Changing an antibody Fv against Listeria grayi p60

Our target is the NlpC/P60 domain of the probable endopeptidase p60 from Listeria grayi.

Here is its sequence: SASFSALYAEAKKHLGKPYTWGARGPSTFDCSGFTSYVFNQVGLSLSGNSATQYANSTKISESQAQPGDLVFFNYGSGIAHVGIYIGGGQMIDAQDNGVSIDNIHGNGWGQYLVGFGRV

And here is our starting antibody: VH: QVQLVQSGAEVKKPGASVKVSCKASGYTFTDHPIHWVRQAPGQGLEWIGYINPEYDYTYYNQKFKNRVTMTRDTSTSTAYMELSRLRSEDTAVYYCARLNIDESTKVGALDIWGQGTTLTVSS VL: DIQMTQSPSSLSASVGDRVTITCKASQSVIKSRYNPLNWYQQKPGKAPKLLIYAASTLQSGVPSRFSGSGSGTDFTLTISPVQAEDFATYYCQQNYEHPWTFGAGTKLELK

Structure prediction before any mutation:
């Protein structure tokens, strides 16, 4: 909980920053660049693209997911998007409109949702 | 050819359970979620939920909370839906359908449907 | 939940007519520039068949006399010209938000 508090405080600093494919911060981000940057800023190791982050995480059921876990999405050709789960069915993620808070089962995201991972 | 073939019609009494199968062929089963949709006699379509067979991820319409379970067997390319504590209002045709997510639009749609399984629940 | 309101509930048409069916979502169904809004055709005793996805994109194998338009909350399915095989019930469906919901359907009857 204290660990999530620091992670979320770091993540929120970047709200509204633009999305750029391949970007890893701090000015602009892609989805996995955002999660990596935020984790690394609070002393937690996380690297790779979204598919790598999924492969390297401990798989967690949705009912057991906690704030600070990663949440993963597949657009049809493999894992392509990742966010930081913040509880209450919400994530903070870098997406086409920048870094934002999104509903994992709404805002167009639910059709892609495939699971959660713990770093 | 891509198809989904469902198990045959079921007649059940209130309080029982039913398990409907949906066998996929002609495509890679694990590449596409399977959704379940039902249609009561003379009524429209109602979404029940889905399973993603690659990740074994399920999500259910809260209307069916604690009564529905979706599973799959990747070795036989078959999805299953089990509905428990049946009541007369569950009488309907139950469809499985494949979700395809279009690369260019990123929008999913149910592009292939099973033939339907009729469930009758009567005392 | 997003409610999908279709109108009309039924209509009659002759072969050769232009038919318009509308679907209104209770809230905007747009993600980025795309509309997760699909149209299905269902004939009596048959499973639904996908016609249009993403509001306006024609499914492979569907005749070009079917078209879709709209964005946000207001969507339209157009059939022009209507053929004898087009009598059926038509459903819109959103997959923007769980639970996914369908309109109540529009029955097209040929005169």
């Amino acid at each position: 909980s204290a660990s999530f508090s620091a992670l979320y405080a770091e993540a929120k600093k970047h709200l509204g920053k633009p999305y750029t494919w391949g970007a890893r911060g701090p000015s602009t981000f892609d989805c996995s660049g955002f999660t990596s940057y935020v984790f690394n800023q609070v002393g937690l190791s996380l690297s790779g693209n979204s598919a790598t982050q999924y492969a390297n995480s401990t798989k967690i059921s949705e009912s057991q997911a906690q704030p600070g876990d990663l949440v993963f999405f597949n657009y049809g050709s493999g894992i392509a998007h990742v966010g930081i789960y913040i509880g209450g069915g919400q994530m903070i993620d870098a997406q086409d409109n920048g870094v934002s808070i999104d509903n994992i089962h709404g805002n167009g995201w639910g059709q892609y949702l495939v699971g959660f991972g713990r770093v | 050819q891509v198809q989904l073939v469902q198990s045959g019609a079921e007649v059940k009494k209130p309080g029982a359970s039913v398990k409907v199968s949906c066998k996929a062929s002609g495509y890679t089963f694990t590449d596409h979620p399977i959704h379940w949709v039902r249609q009561a006699p003379g009524q429209g379509l109602e979404w029940i939920g889905y399973i993603n067979p690659e990740y074994d991820y399920t999500y259910y319409n809260q209307k069916f909370k604690n009564r529905v379970t979706m599973t799959r067997d990747t070795s036989t390319s078959t999805a299953y839906m089990e509905l428990s504590r049946l009541r007369s209002e569950d009488t309907a045709v139950y469809y499985c359908a494949r979700l395809n997510i279009d690369e260019s639009t990123k929008v999913g749609a149910l592009d292939i449907w099973g033939q339907g399984t009729t469930l009758t629940v009567s005392s | 939940d997003i409610q999908m309101t279709q109108s009309p509930s039924s209509l009659s048409a002759s072969v050769g007519d232009r038919v318009t069916i509308t679907c209104k979502a209770s809230q905007s169904v747009i993600k980025s520039r795309y509309n997760p809004l699909n149209w299905y055709q269902q004939k009596p005793g048959k499973a639904p068949k996908l016609l249009i996805y993403a509001a306006s994109t024609l499914q492979s194998g569907v005749p070009s006399r079917f078209s879709g338009s709209g964005s946000g909350t207001d969507f339209t399915l157009t059939i022009s010209p209507v053929q004898a095989e087009d009598f059926a019930t038509y459903y819109c469906q959103q997959n923007y938000e769980h639970p996914w919901t369908f309109g109540a359907g529009t029955k097209l009857e040929l005169k």

Every structure and outcome is a computational prediction, and none is confirmed by experiment.

We begin with heavy-chain p.Tyr55Gln/light-chain p.Tyr96Leu, numbering each chain sequentially. Tyr55 rests against target Tyr54, Ile79 and Val114 and hydrogen-bonds to Asn74, while Tyr96 bonds to target Asn107 and Gly108. The mutant scores far below the starting design, our incumbent. Gln55 shifts toward target Lys59, Ile60 and Phe116, and Leu96 loses the Asn107 bond. Losing aromatic packing may be costly, but we cannot separate the changes.

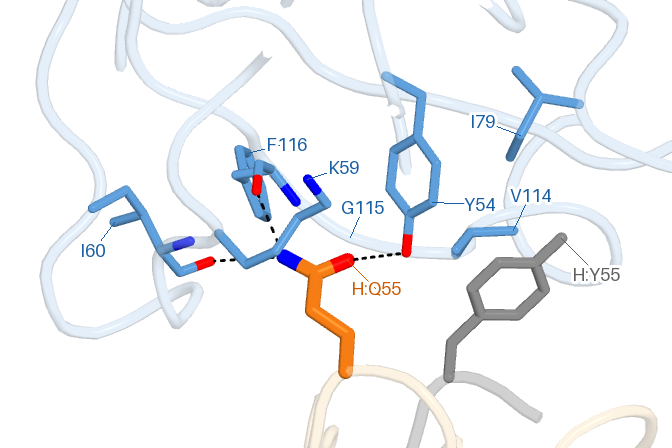
Heavy-chain p.Tyr55Gln, old side chain gray and new orange, with target Tyr54, Lys59, Ile79 and Val114 in blue. These views use one predicted model apiece and draw its polar contacts as dashes; the description keeps to bonds found in a majority of the models.

Next comes heavy-chain p.Glu54His/p.Gly108Gln. Glu54 grazes target Asn74, and the Gly108 backbone bonds to target Gln111. This scores far below the incumbent, and the complex cannot be placed reliably. Perhaps the glycine's position has no room for a large side chain.

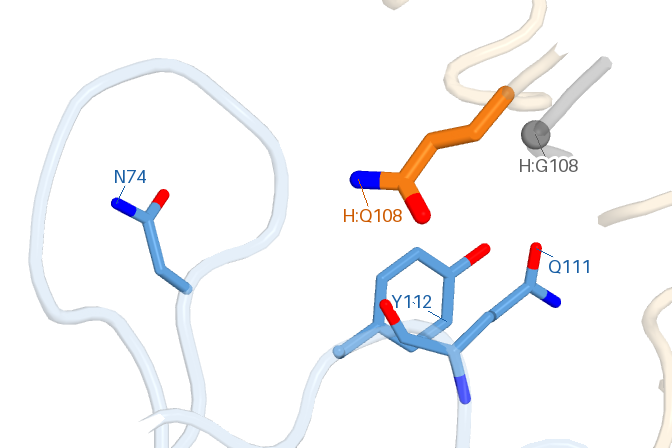
Heavy-chain p.Gly108Gln with target Asn74, Gln111 and Tyr112.

Now consider heavy-chain p.Glu103Asn/light-chain p.Lys31Trp. Glu103 hydrogen-bonds to target Ser77, and Lys31 lies against target Gly108, Trp109 and Tyr112. The pair scores below the incumbent. Asn103 hardly reaches Ser77, and Trp31 trades Trp109 for target Tyr75. A slender, flexible lysine may fit these aromatic rings better than a bulky indole.

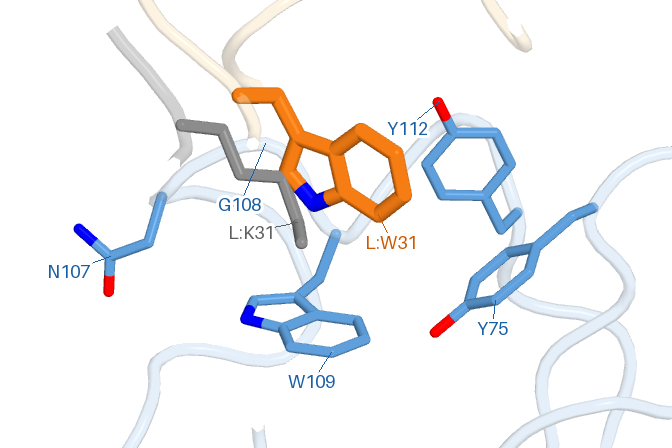
Light-chain p.Lys31Trp with target Tyr75, Trp109 and Tyr112.

In heavy-chain p.Tyr50Leu/p.Tyr55Trp, we replace the tyrosine bonded to target Gly110's backbone and the one beside target Tyr54 and Ile79. The mutant scores about level, so the incumbent stays. Leu50 has no lasting contact, while Trp55 keeps Tyr54 and spreads over target Lys59 and Gly115 through Gly117. Another aromatic seems acceptable at 55, although opposing effects could be cancelling.

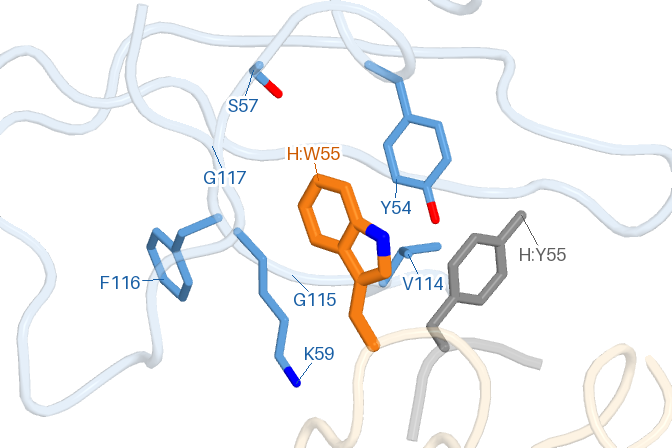
Heavy-chain p.Tyr55Trp with target Tyr54, Lys59 and Phe116.

Take heavy-chain p.Tyr59Leu/p.Lys106Asp. Tyr59 touches target His105; Lys106 lies along target Tyr75 and bonds through its backbone to Tyr112. The score falls below the incumbent's. Leu59 still touches His105 and Asp106 keeps the backbone bond, but its packing on Tyr75 disappears. Aspartate is plausibly too short to cover that ring.

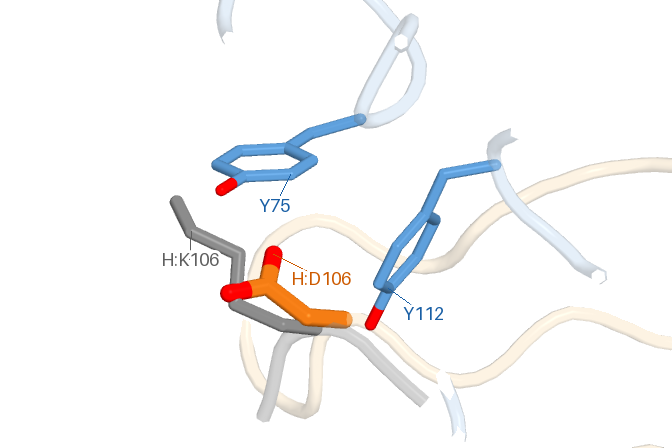
Heavy-chain p.Lys106Asp with target Tyr75 and Tyr112.

Our next mutant is heavy-chain p.Glu103Lys/light-chain p.Ser32Asn, where the old residues hydrogen-bond to target Ser77 and Asp96, respectively. It scores slightly above the incumbent, and we carry both changes forward. Lys103 only brushes Ser77, and Asn32 only brushes target Asp96 and Asn97, so the contacts do not explain the gain.

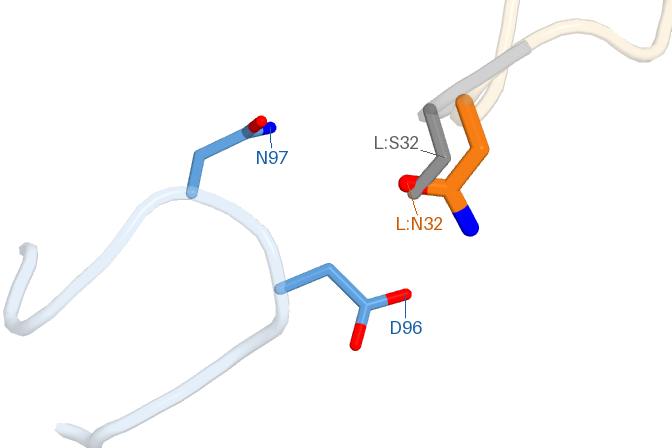
Light-chain p.Ser32Asn with target Asp96 and Asn97.

We turn to heavy-chain p.Ile101Asn/light-chain p.His98Tyr. Ile101 nestles among target Tyr75, Gly76 and Tyr112. His98 touches target Gly110 and bonds to His105 through both backbone and side chain. This mutant scores far below the incumbent, with no dependable binding arrangement. A polar amide among aromatic rings could be responsible, as could losing the histidine.

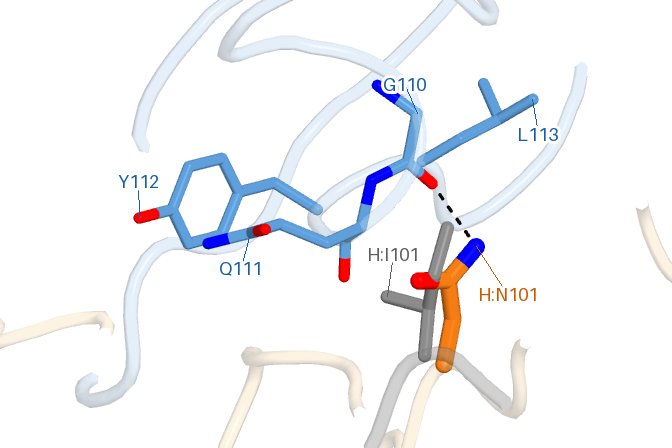
Heavy-chain p.Ile101Asn, the old binder overlaid on the new pose, with target Gly110 through Leu113.

What about heavy-chain p.Tyr57Asn/light-chain p.Trp100His? Tyr57 bonds to target Glu62 and covers Leu113 and Val114, while Trp100 leans on target Gln111. It roughly ties the incumbent and is set aside. Asn57 bonds to the backbones of Glu62 and Val114, and His100 makes no stable contact. The new hydrogen bonds may offset the lost packing.

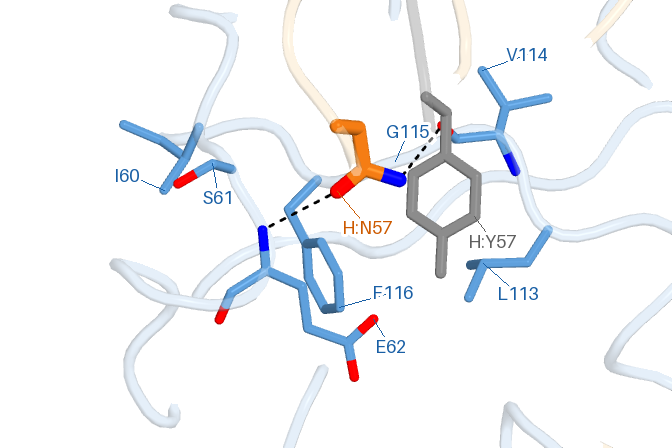
Heavy-chain p.Tyr57Asn with target Glu62, Leu113 and Val114.

Light-chain p.Arg33Gly/p.His98Leu replaces an arginine with no regular target partner and the histidine bonded to target His105. Together they score below the incumbent. Gly33 is likewise unengaged; Leu98 keeps the packing and backbone bond but cannot supply the side-chain bond. That loss is a likely cause, though glycine might also loosen its loop.

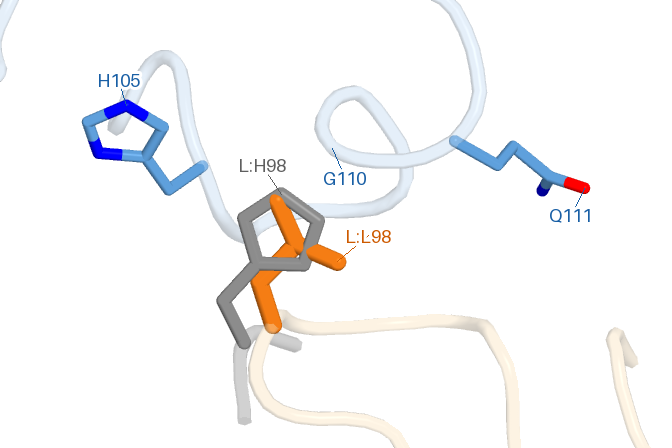
Light-chain p.His98Leu with target His105, Gly110 and Gln111.

Heavy-chain p.Tyr55Phe removes the hydroxyl from the ring contacting target Tyr54, Asn74, Ile79 and Val114. The score is essentially unchanged, and we retain tyrosine. Phe55 keeps these neighbors except Asn74, suggesting that the ring matters more than its hydroxyl.

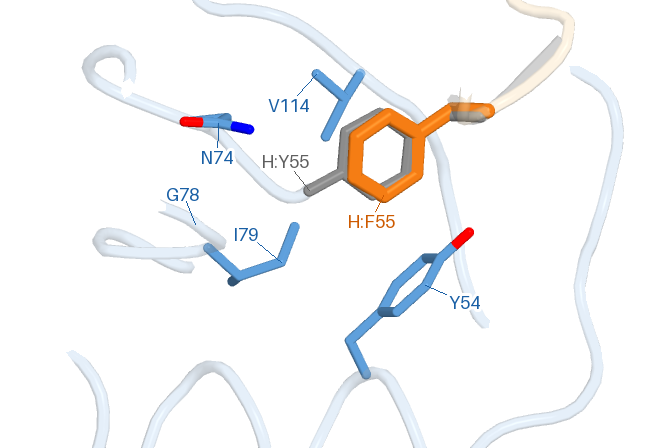
Heavy-chain p.Tyr55Phe with target Tyr54, Asn74, Ile79 and Val114.

With heavy-chain p.Gly108His/light-chain p.Trp100His, both old residues contact target Gln111. The result scores far below the incumbent, and no trustworthy pose emerges. Since His100 is tolerated in an earlier pairing, suspicion falls on replacing the glycine, whose small size probably lets its backbone approach Gln111.

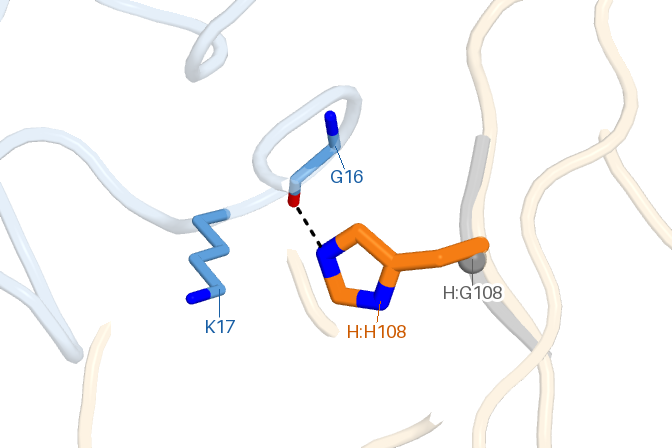
Heavy-chain p.Gly108His, the old binder overlaid on the new pose, with target Gly16 and Lys17.

Light-chain p.Lys31Ile revisits the lysine against target Gly108, Trp109 and Tyr112. It scores below the incumbent. Ile31 touches target Asn107 and Gly108 but neither aromatic ring. As the tryptophan mutant also suggests, this spot seems to prefer a long, positively charged side chain, which can lie across aromatic faces.

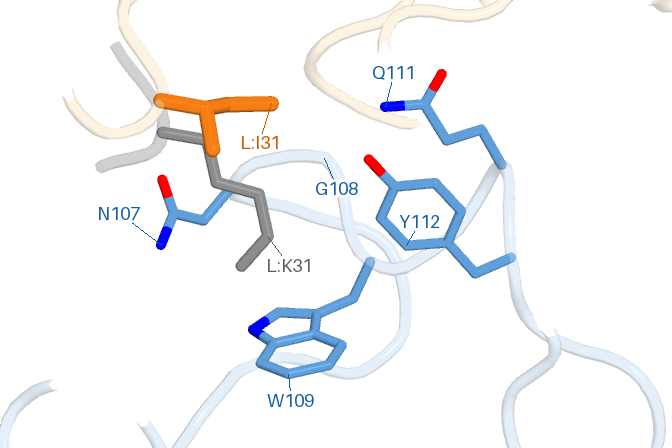
Light-chain p.Lys31Ile with target Asn107, Gly108, Trp109 and Tyr112.

Then we have heavy-chain p.Tyr55Met/light-chain p.His98Tyr, changing the ring beside target Tyr54 and Ile79 and the partner of target His105. This one scores below the incumbent. Met55 leaves target Asn74 and Ile79 for Lys59 and Gly115. Tyr98 bonds to target Gly110's backbone but loses the side-chain bond to His105. Either the missing ring at 55 or that lost bond could account for the drop.

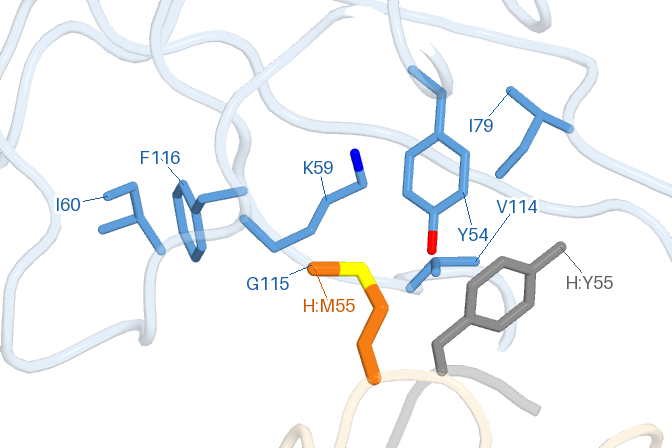
Heavy-chain p.Tyr55Met with target Tyr54, Lys59, Ile79 and Val114.

Light-chain p.Trp100Phe shrinks the aromatic resting on target Gln111. Scoring slightly above the incumbent, it takes over. Phe100 still rests on Gln111, a contact that histidine fails to hold. The smaller nonpolar ring may fit more comfortably, though the contacts reveal no difference from tryptophan.

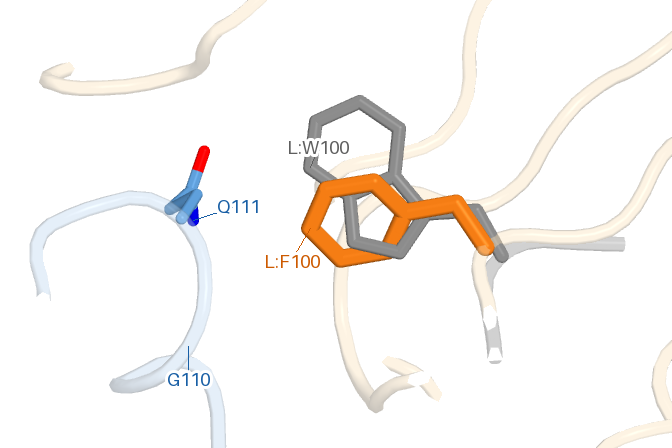
Light-chain p.Trp100Phe with target Gly110 and Gln111.

In light-chain p.Asn32Arg, the old residue just skims target Asp96 and Asn97. The mutant scores on a par with the incumbent and is not kept. Arg32 forms a salt bridge with Asp96, but neighboring light-chain Lys31 loses target Trp109. That loss, or the cost of stripping water from charges, may cancel the benefit.

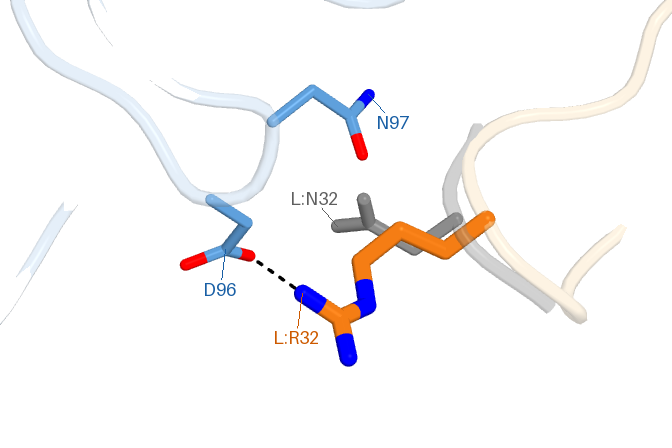
Light-chain p.Asn32Arg with target Asp96 and Asn97.

Heavy-chain p.Tyr57Glu replaces the tyrosine contacting target Glu62, Leu113 and Val114. Its score lands far below the incumbent's. Glu57 retains only Val114. Because neutral asparagine is tolerated here in a paired change, repulsion from Glu62 seems a likelier cause than loss of the ring alone.

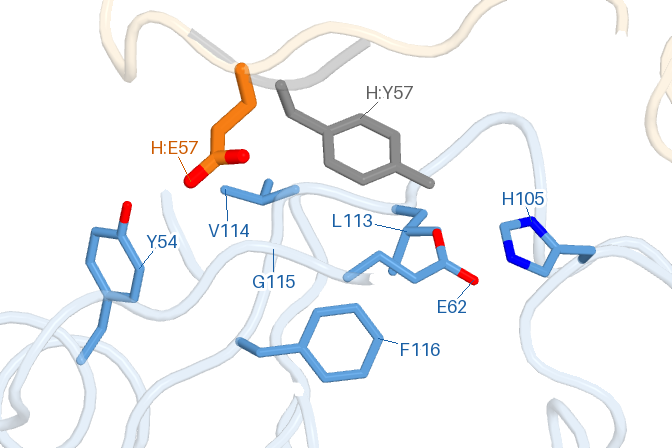
Heavy-chain p.Tyr57Glu with target Glu62, Leu113 and Val114.

Now take heavy-chain p.Asn52Ala/p.Val107Thr. Asn52 lightly touches target Val114, as Val107 does target Gln111 and Tyr112. The pair scores above the incumbent and replaces it. Ala52 settles against Val114, Thr107 remains marginal, and heavy-chain Tyr57 shifts its packing from target Glu62 to Gly115 and Phe116. A small nonpolar residue may allow a closer fit against valine, but neither change is tested alone.

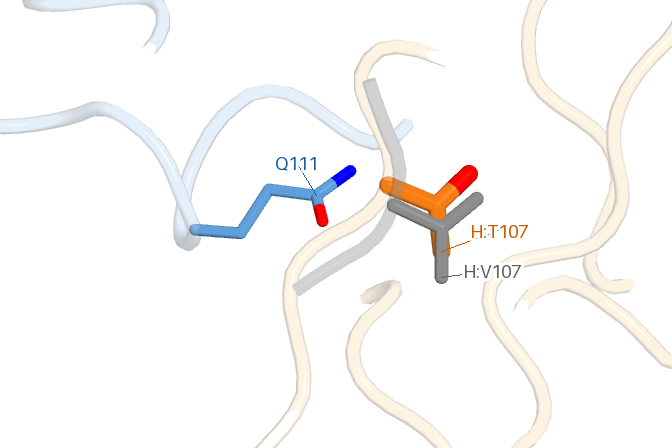
Heavy-chain p.Val107Thr with target Gln111.

That gives us the best design overall, which scores far above the start and has a confidently predicted interface. It carries heavy-chain p.Asn52Ala/p.Glu103Lys/p.Val107Thr and light-chain p.Ser32Asn/p.Trp100Phe.

Here is its sequence: VH: QVQLVQSGAEVKKPGASVKVSCKASGYTFTDHPIHWVRQAPGQGLEWIGYIAPEYDYTYYNQKFKNRVTMTRDTSTSTAYMELSRLRSEDTAVYYCARLNIDKSTKTGALDIWGQGTTLTVSS VL: DIQMTQSPSSLSASVGDRVTITCKASQSVIKNRYNPLNWYQQKPGKAPKLLIYAASTLQSGVPSRFSGSGSGTDFTLTISPVQAEDFATYYCQQNYEHPFTFGAGTKLELK

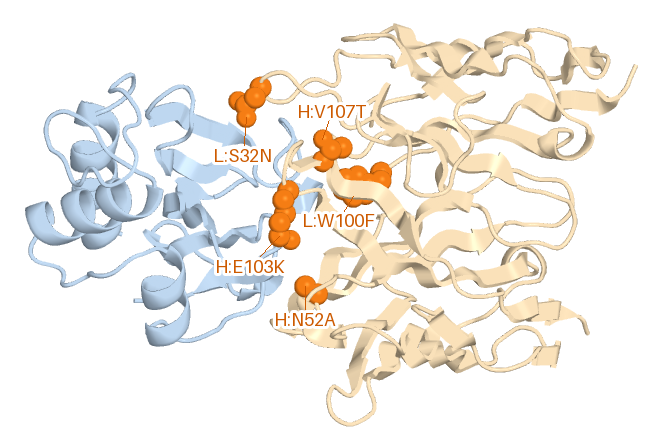
The whole final complex, target pale blue and binder pale orange, with side chains that differ from the start as orange spheres.

So what does this target want? On the heavy chain, the predictions favor an aromatic at 55 against target Tyr54, and an uncharged hydrogen-bonding residue at 57 beside target Glu62. Paired changes also point to hydrophobic Ile101 and long Lys106 against target Tyr75, glycine at 108 beside target Gln111, and Ala52 together with Thr107.

On the light chain, they favor lysine at 31 across target Trp109 and Tyr112, probably histidine at 98 bonded to target His105, and, slightly, phenylalanine at 100 on target Gln111. Light-chain Asn32 with heavy-chain Lys103 adds a small, unexplained gain.

The predictions argue against glutamate at heavy-chain 57 and isoleucine at light-chain 31 and, less cleanly, against bulk at heavy-chain 108, polarity at 101 or a nonaromatic residue at 55. A new salt bridge to target Asp96 brings no net predicted benefit.